The target was the epsilon subunit of bacterial F0F1 ATP synthase: MSHAKAANLHLTFSTPAGSVFDDRVEAVFCKALDGHMALYKGHAPLLSVLSKGLLRLMLPGKDEPVIYETHEGILSVRPHKVKIFSTHAVLFDEDTVTDPHPSTYVW

The starting binder was a nanobody: QVQLQESGGGLVQAGGSLRLSCAASGGISDRYVMAWFRQAPGKAREFAAGILEKFGFTDYEDSVKGRFTISRDNAKNTMYLQMNSLKPEDTAVYYCAAVLLLGSVRLLDESSYDYWGKGTQVTVSS

Computed backbone of the complex, before any changes:
């Protein structure tokens, strides 16, 4: 008996400036308007408001997440694809949290 | 209370075009998801296209992608579906639907939508 390989989850993440991320992920963690979400493959179709906050991407074979700071936006979920649009995004660097002028970094 | 009224259906030859309109009244805002569903003879009602004005979001069923274009005119509170390159399998009653996006909505699920029009018939002859 053979079993089909597990399907992957693909994320496309963009802003008005263009594509920010477009690749496979194991999971997406984000802040939606009505609460925090964890998205894995197989999630039923959903359209949700993305809140300003952190977007965490768990990548295949990596222990550390890739983290973006985002503004508000929209999250479109399909079983094997997540699409995120945000009005702004910047790669989150925890070292910048020690900067004495925190208004420069969205937390 | 939101009310929806479709217009623009009719009989058209295969390869032709139609533009459907959905006039909305009763306080619809840019935070409403609006969608077109269609019901072919003997089939379940299925999602065709959806739009959320606030973030310029649109989405389409695969079978209509590239041929149909959903748009919205906020000044007139009217949603449109431009249907090009029509095929006989596009024959259906087309329904306008709407729901306020408070946090999330199951876009493709007709049970997620609170407001519905009465439908408009589109018939594509070969």
């Amino acid at each position: 008996m053979s079993h089909a390989k597990a399907a992957n989850l693909h994320l496309t993440f963009s802003t008005p400036a263009g594509s920010v991320f477009d690749d496979r992920v194991e999971a997406v963690f984000c802040k939606a308007l009505d609460g925090h979400m964890a998205l894995y493959k197989g999630h039923a179709p959903l359209l949700s408001v993305l809140s300003k906050g952190l977007l965490r991407l768990m990548l295949p074979g990596k222990d550390e997440p890739v983290i973006y700071e985002t503004h508000e936006g929209i999250l479109s979920v399909r079983p094997h694809k997540v699409k995120i649009f945000s009005t702004h995004a910047v790669l989150f660097d925890e070292d910048t949290v020690t900067d004495p002028h925190p208004s420069t970094y969205v937390w | 209370q939101v009310q929806l009224q479709e217009s623009g259906g009719g009989l058209v030859q295969a390869g032709g075009s139609l533009r459907l309109s959905c006039a909305a009244s009763g306080g619809i805002s840019d935070r409403y998801v609006m969608a077109w569903f269609r019901q072919a003879p003997g089939k379940a009602r299925e999602f065709a296209a959806g739009i959320l004005e606030k973030f310029g979001f649109t989405d389409y069923e695969d079978s209509v992608k590239g041929r149909f274009t959903i748009s919205r005119d906020n000044a007139k509170n009217t949603m449109y579906l431009q249907m090009n390159s029509l095929k006989p399998e596009d024959t259906a009653v087309y329904y306008c639907a709407a729901v306020l996006l408070l946090g999330s909505v199951r876009l493709l699920d007709e049970s997620s939508y609170d407001y519905w029009g009465k439908g408009t018939q589109v018939t594509v002859s070969s």

The site centred on two target strands, L46 to V49 and G73 to R78, which the binder met with its CDR2 and CDR3 loops. Residues are numbered sequentially along each chain. No experiment backs these structures or outcomes; all are computed predictions. Each round edited the best design so far, called the template.

Round 1 made L102G and S104E in the binder's CDR3. L102 had grazed target L33, and S104 had rested against target L46 and S48. Under these edits, predicted binding was far worse. No reliable pose emerged, though glutamate may have been too long for the serine's niche.

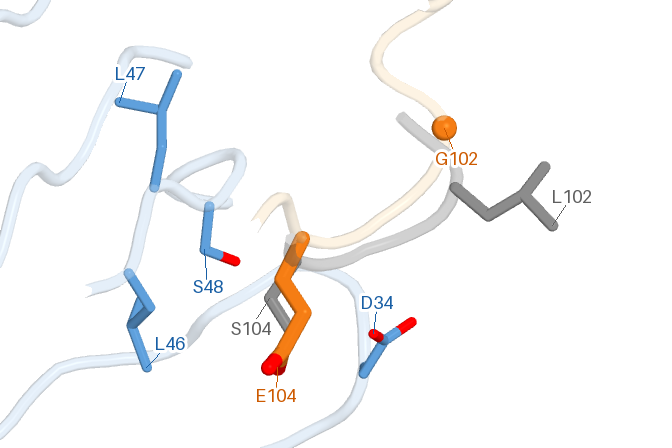
S104E and L102G near target D34 and L46 to S48, with old side chains gray, new ones orange and target residues blue. Each close-up shows one of several predicted models, with close polar atoms joined by dashes; the text follows the consensus of the predictions, so the two can differ.

Round 2 tried F55H and V105K. Binder F55, in CDR2, had covered target E72, G73 and I74, while V105 had lain against target L47 and hydrogen-bonded to its backbone. With both included, the binder was expected to underperform the template badly. Its placement was uncertain, but both edits put polar groups where greasy contacts had been.

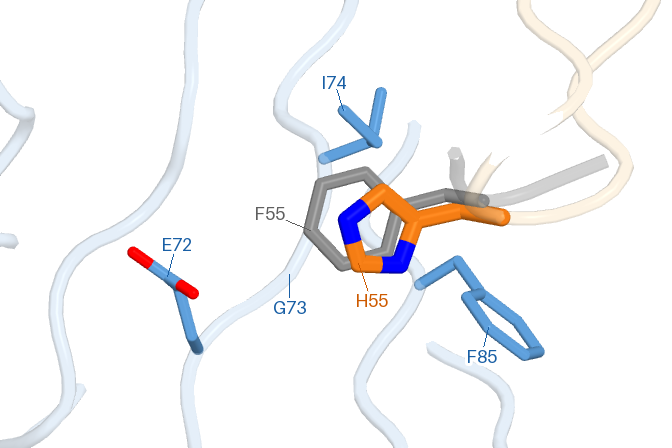
F55H beside target E72, G73, I74 and F85.

Round 3 paired L101A with G103R. Binder L101 had touched target V49, and the G103 backbone had hydrogen-bonded to target S48 and V49. Were these edits made, binding would probably be severely compromised. Without a dependable pose, a lost leucine contact and a poorly accommodated arginine were both plausible causes.

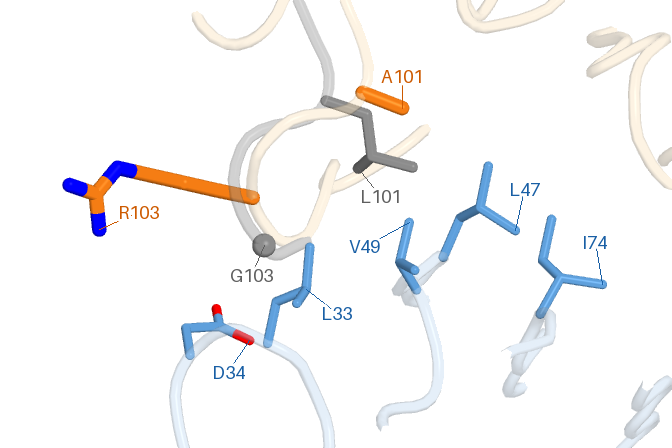
G103R and L101A with target L33, D34, L47, V49 and I74.

Round 4 brought L52R and L102W. Binder L52 had leaned on target I74, and L102 had only brushed L33. The variant's predicted hold was much weaker. It had no settled pose, though a charge would be an awkward neighbour for isoleucine.

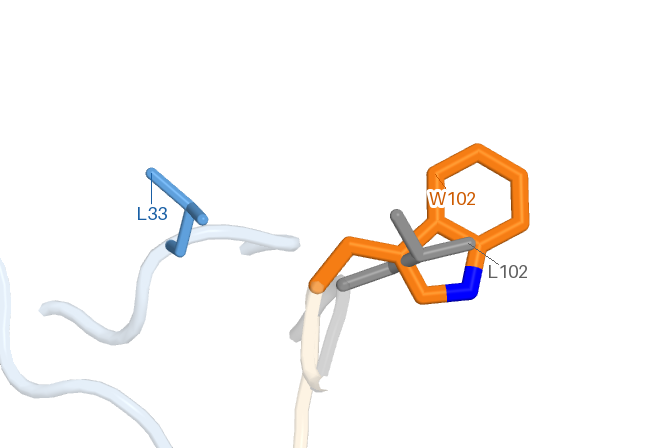
L102W near target L33, overlaid on the template's pose.

Round 5 combined F57L, S104H and L108W. Binder F57 had contacted target L47 and S76, S104 had met L46 and S48, and L108 had lain along R78. The result was likely a far poorer binder than the template. The complex could not be placed reliably, leaving the three changes in size impossible to untangle.

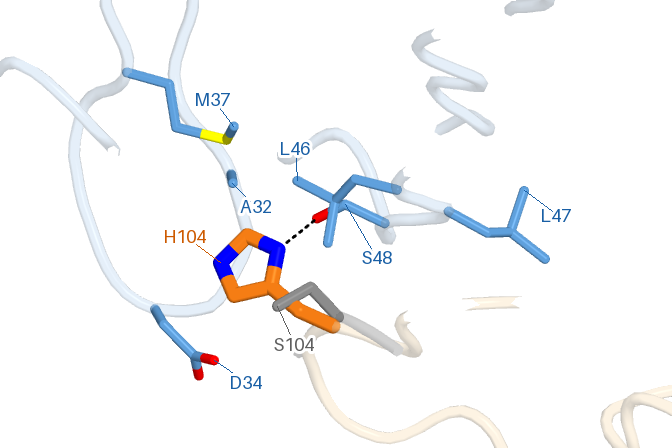
S104H among target A32, D34, M37 and L46 to S48.

Round 6 made F55Y and S104L, at the binder residues facing target E72 to I74 and target L46 and S48, respectively. Under this pair, predicted binding was worse. No trustworthy pose resulted. Position 104 had now been enlarged in several unsuccessful variants, hinting at limited room, although never on its own.

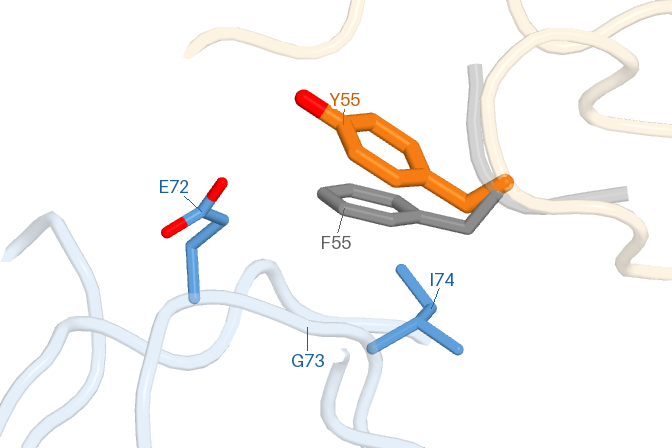
F55Y by target E72, G73 and I74, overlaid on the template's pose.

Round 7 introduced L52V, G103F and L107Y. Binder L52 had touched target I74, G103 had offered only backbone bonds to S48 and V49, and L107 had touched L47. With all three, the binder was predicted to outbind the template by a wide margin, and it became the new template.

V52 still met I74. F103 kept the V49 backbone bond and reached target L33 and D34, while Y107 spread across L46, L47 and S76 and hydrogen-bonded to R78. The rings probably helped by covering surface that smaller residues had left bare.

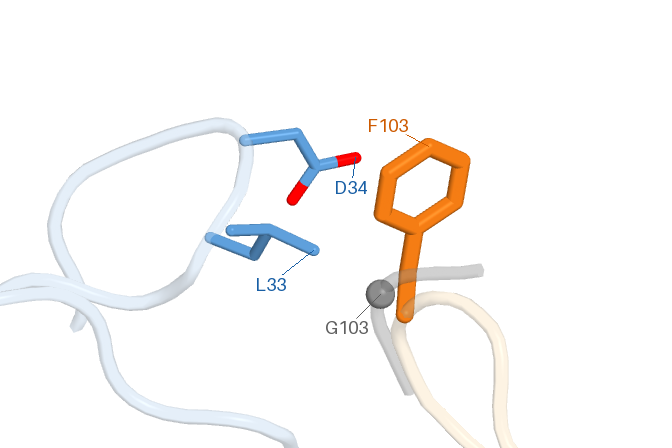
G103F beside target L33 and D34.

Round 8 made V52L, V105I and Y107L. Binder V52 had met target I74, V105 had bonded to the L47 backbone, and Y107 had spanned L46, L47, S76 and R78. These edits would probably compromise binding. L52 kept I74 and I105 added side-chain contact with L47, but L107 reached only L47, making the tyrosine's lost coverage a likely cost.

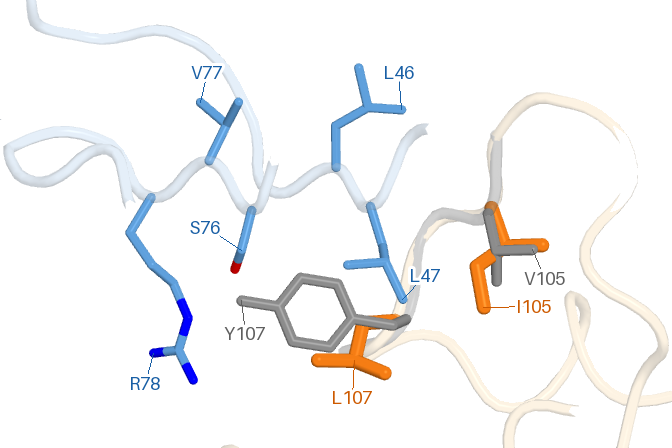
Y107L and V105I along target L46, L47 and S76 to R78.

Round 9 tried F55I, F103L and L108W. Binder F55 had covered target E72 to I74 and F85, F103 had met L33, D34 and V49, and L108 had touched P45 and R78. The modelled hold was far weaker. L103 kept the same partners, but I55 lost E72 and G73, W108 merely skimmed P45, and Y107 lost its R78 bond. Thinner contact at several places may have added up.

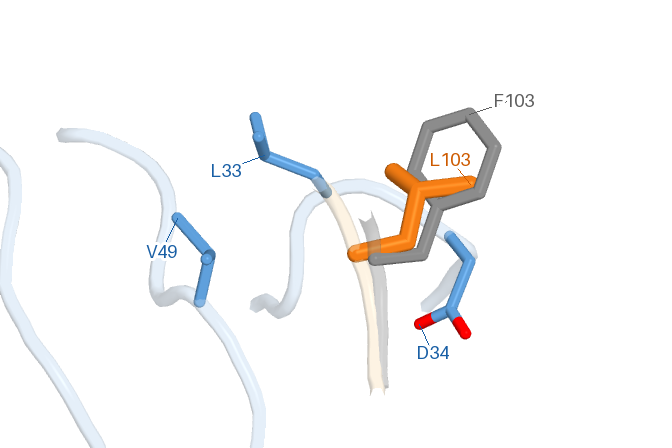
F103L with target L33, D34 and V49.

Round 10 combined D59S, F103V and S104W. Binder D59 had formed salt bridges with target R78 and K83, F103 had covered L33 and D34, and S104 had nestled by L46 and hydrogen-bonded to S48. This was likely a much poorer binder than the template. No credible pose showed whether the lost charge, lost ring or added bulk mattered most.

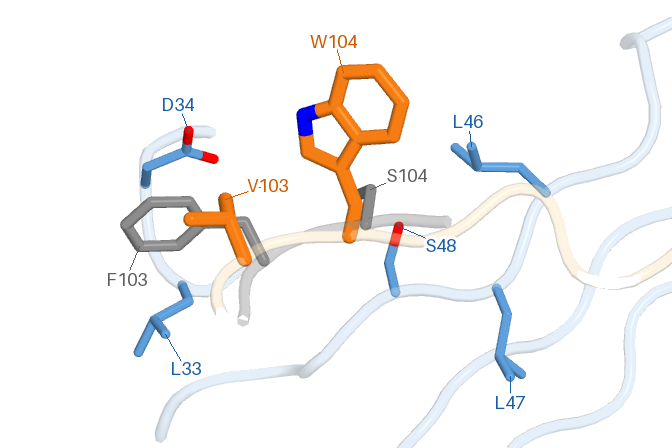
F103V and S104W near target L33, D34 and L46 to S48, overlaid on the template's pose.

Round 11 made V105Q and R106P. Binder V105 had bonded to the backbone of target L47, and R106 had lightly touched P45 and L46. Under these edits, computed binding was worse. Those contacts survived, and new polar ones formed with target D34 and E72, but F103 lost L33 and its V49 backbone bond. Proline's rigidity may have shifted the loop.

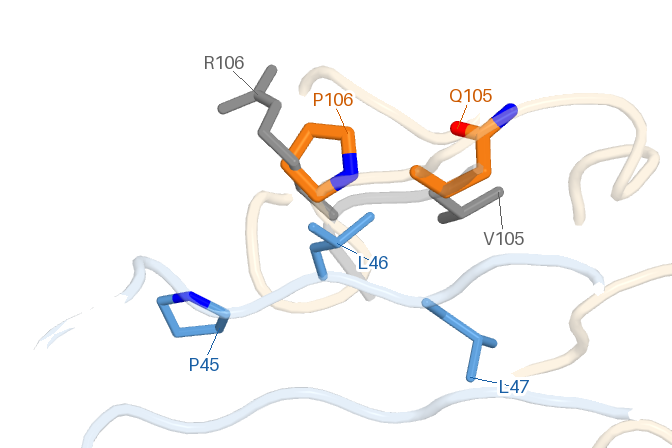
V105Q and R106P next to target P45, L46 and L47.

Round 12 paired G56S with L102R. Binder G56 had made no lasting target contact, and L102 had grazed L33 and V49. With both included, the binder was expected to outbind the template, and it took over that role. S56 still had no steady partner and R102 grazed the same residues, so the contacts did not explain the gain.

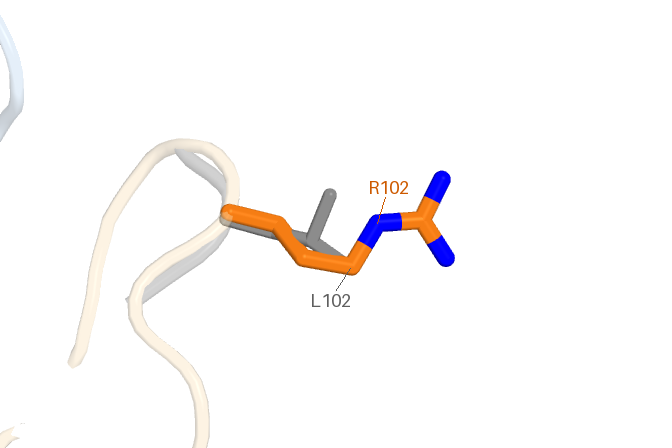
L102R, with no target residue close enough to be drawn.

Round 13 made F103G and Y107L. Binder F103 had covered target L33 and D34, and Y107 had met L46 and L47 and bonded to R78. Binding would probably be badly compromised by this pair. G103 kept just the V49 backbone bond, and L107 just L47. That supported the value of the two rings together, without separating their shares.

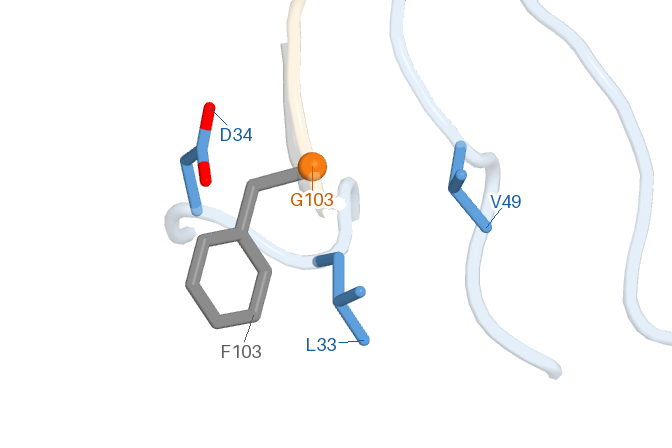
F103G near target L33, D34 and V49.

Round 14 tried V52Y and D59E in CDR2. Binder V52 had touched target I74, and D59 had paired with R78 and K83. The variant's predicted hold was stronger, and it became the template.

Y52 stayed on I74, while E59 traded the salt bridges for contact and a hydrogen bond with target S76. Nearby, F55 gained target F85 and T87, and F57 gained L75. A snugger seating of CDR2 may have outweighed the lost charge pairs.

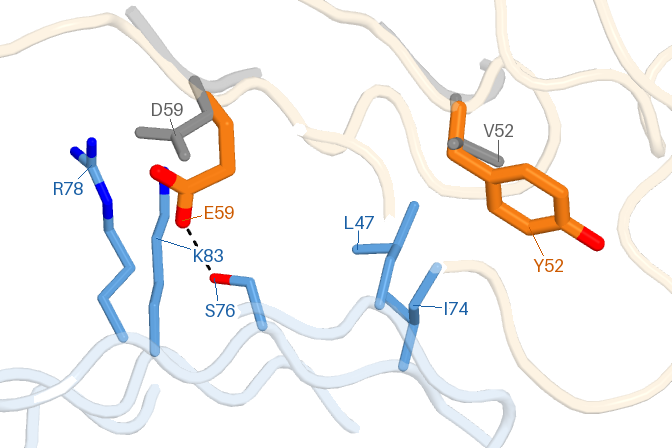
D59E and V52Y with target L47, I74, S76, R78 and K83.

Round 15 made Y52S and Y107G. Binder Y52 had rested on target I74, and Y107 had stretched over P45 to L47 and S76. The outcome was likely a far poorer binder than the template. No firm pose remained, plausibly because both loops had lost much of their contact surface.

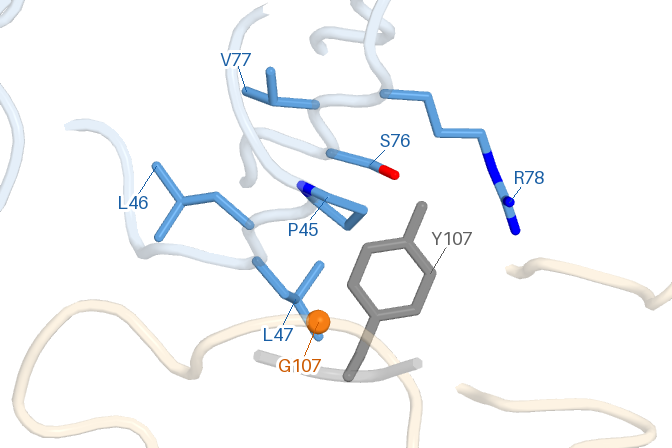
Y107G facing target P45 to L47 and S76 to R78.

Round 16 brought Y52H, F57Y and L108Y. Binder Y52 had met target I74, L108 had met P45, and F57 had sat among L47, I74 to S76, K83 and F85. Under these edits, predicted binding was far worse. The pose was unresolved, but an extra hydroxyl may have fitted poorly in the enclosed, largely greasy space at 57.

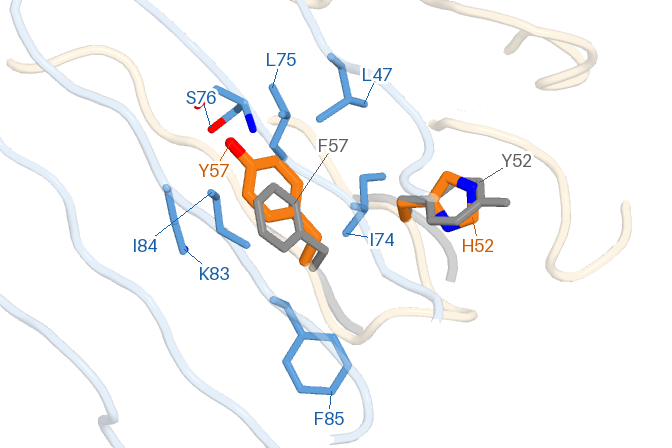
F57Y and Y52H among target L47, I74 to S76 and K83 to F85, overlaid on the template's pose.

Round 17 combined F55L, F57W and Y107N. Binder F55 had covered target E72 to I74, F85 and T87, F57 had filled its space between L47 and F85, and Y107 had spanned P45 to L47 and S76. With these included, the binder was expected to fall well short of the template. L55 lost E72 and T87, W57 lost L75, K83 and F85, and N107 kept only L47. Even the larger ring reached less, suggesting that shape mattered more than bulk.

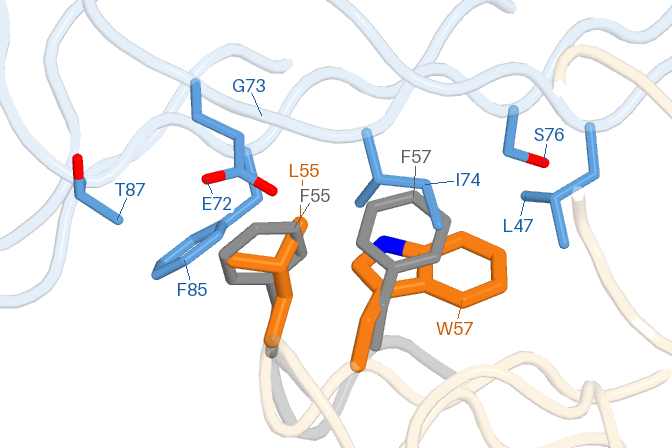
F57W and F55L with target L47, E72 to I74, S76, F85 and T87.

Round 18 made V33I in CDR1, with V105G and L108P. Binder V33 and V105 had both touched target L47, and L108 had touched P45. These edits would probably compromise binding severely. I33 and P108 kept their partners, but G105 retained only its backbone bond, and Y107 lost S76, while F103 lost its bond to S48. CDR3 may have sat less securely without the valine or with the proline.

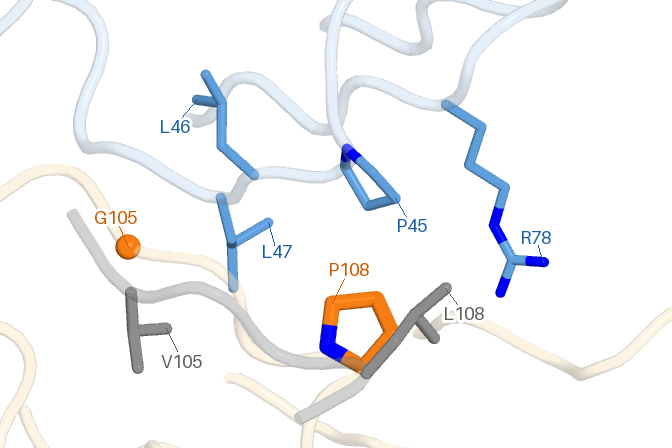
V105G and L108P by target P45 to L47 and R78.

The best design came from round 14. It carried L52Y, G56S, D59E, L102R, G103F and L107Y, and was predicted to bind far better than the start, with a confidently modelled interface.

Its sequence was: QVQLQESGGGLVQAGGSLRLSCAASGGISDRYVMAWFRQAPGKAREFAAGIYEKFSFTEYEDSVKGRFTISRDNAKNTMYLQMNSLKPEDTAVYYCAAVLLRFSVRYLDESSYDYWGKGTQVTVSS

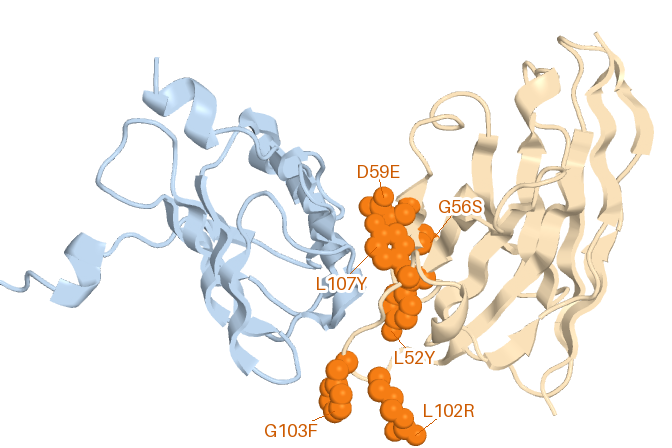
The whole final complex, with the target pale blue, the binder pale orange and side chains that differ from the start as orange spheres.

The predictions favored a binder that pairs its CDR3 backbone with the target strand, through 103 to V49 and 105 to L47, and surrounds that pairing with well-fitted rings. In CDR3, that meant phenylalanine at 103 over target L33 and D34, and tyrosine at 107 across P45 to L47 and S76. In CDR2, it meant phenylalanines at 55 and 57 on the patch around target I74 and F85, tyrosine at 52 on I74, and glutamate at 59 reaching S76. The best design also kept a small serine at 104 and aliphatic side chains at 33, 101, 105 and 108.

Because edits always came in groups, these preferences are inferences. The predictions weighed against shrinking the rings, swapping either CDR2 phenylalanine even for another aromatic, enlarging 104 or 108, and putting proline at 106 or 108. Charge was accommodated at peripheral 102, but variants that placed it at 52 or 103 to 105 fared poorly.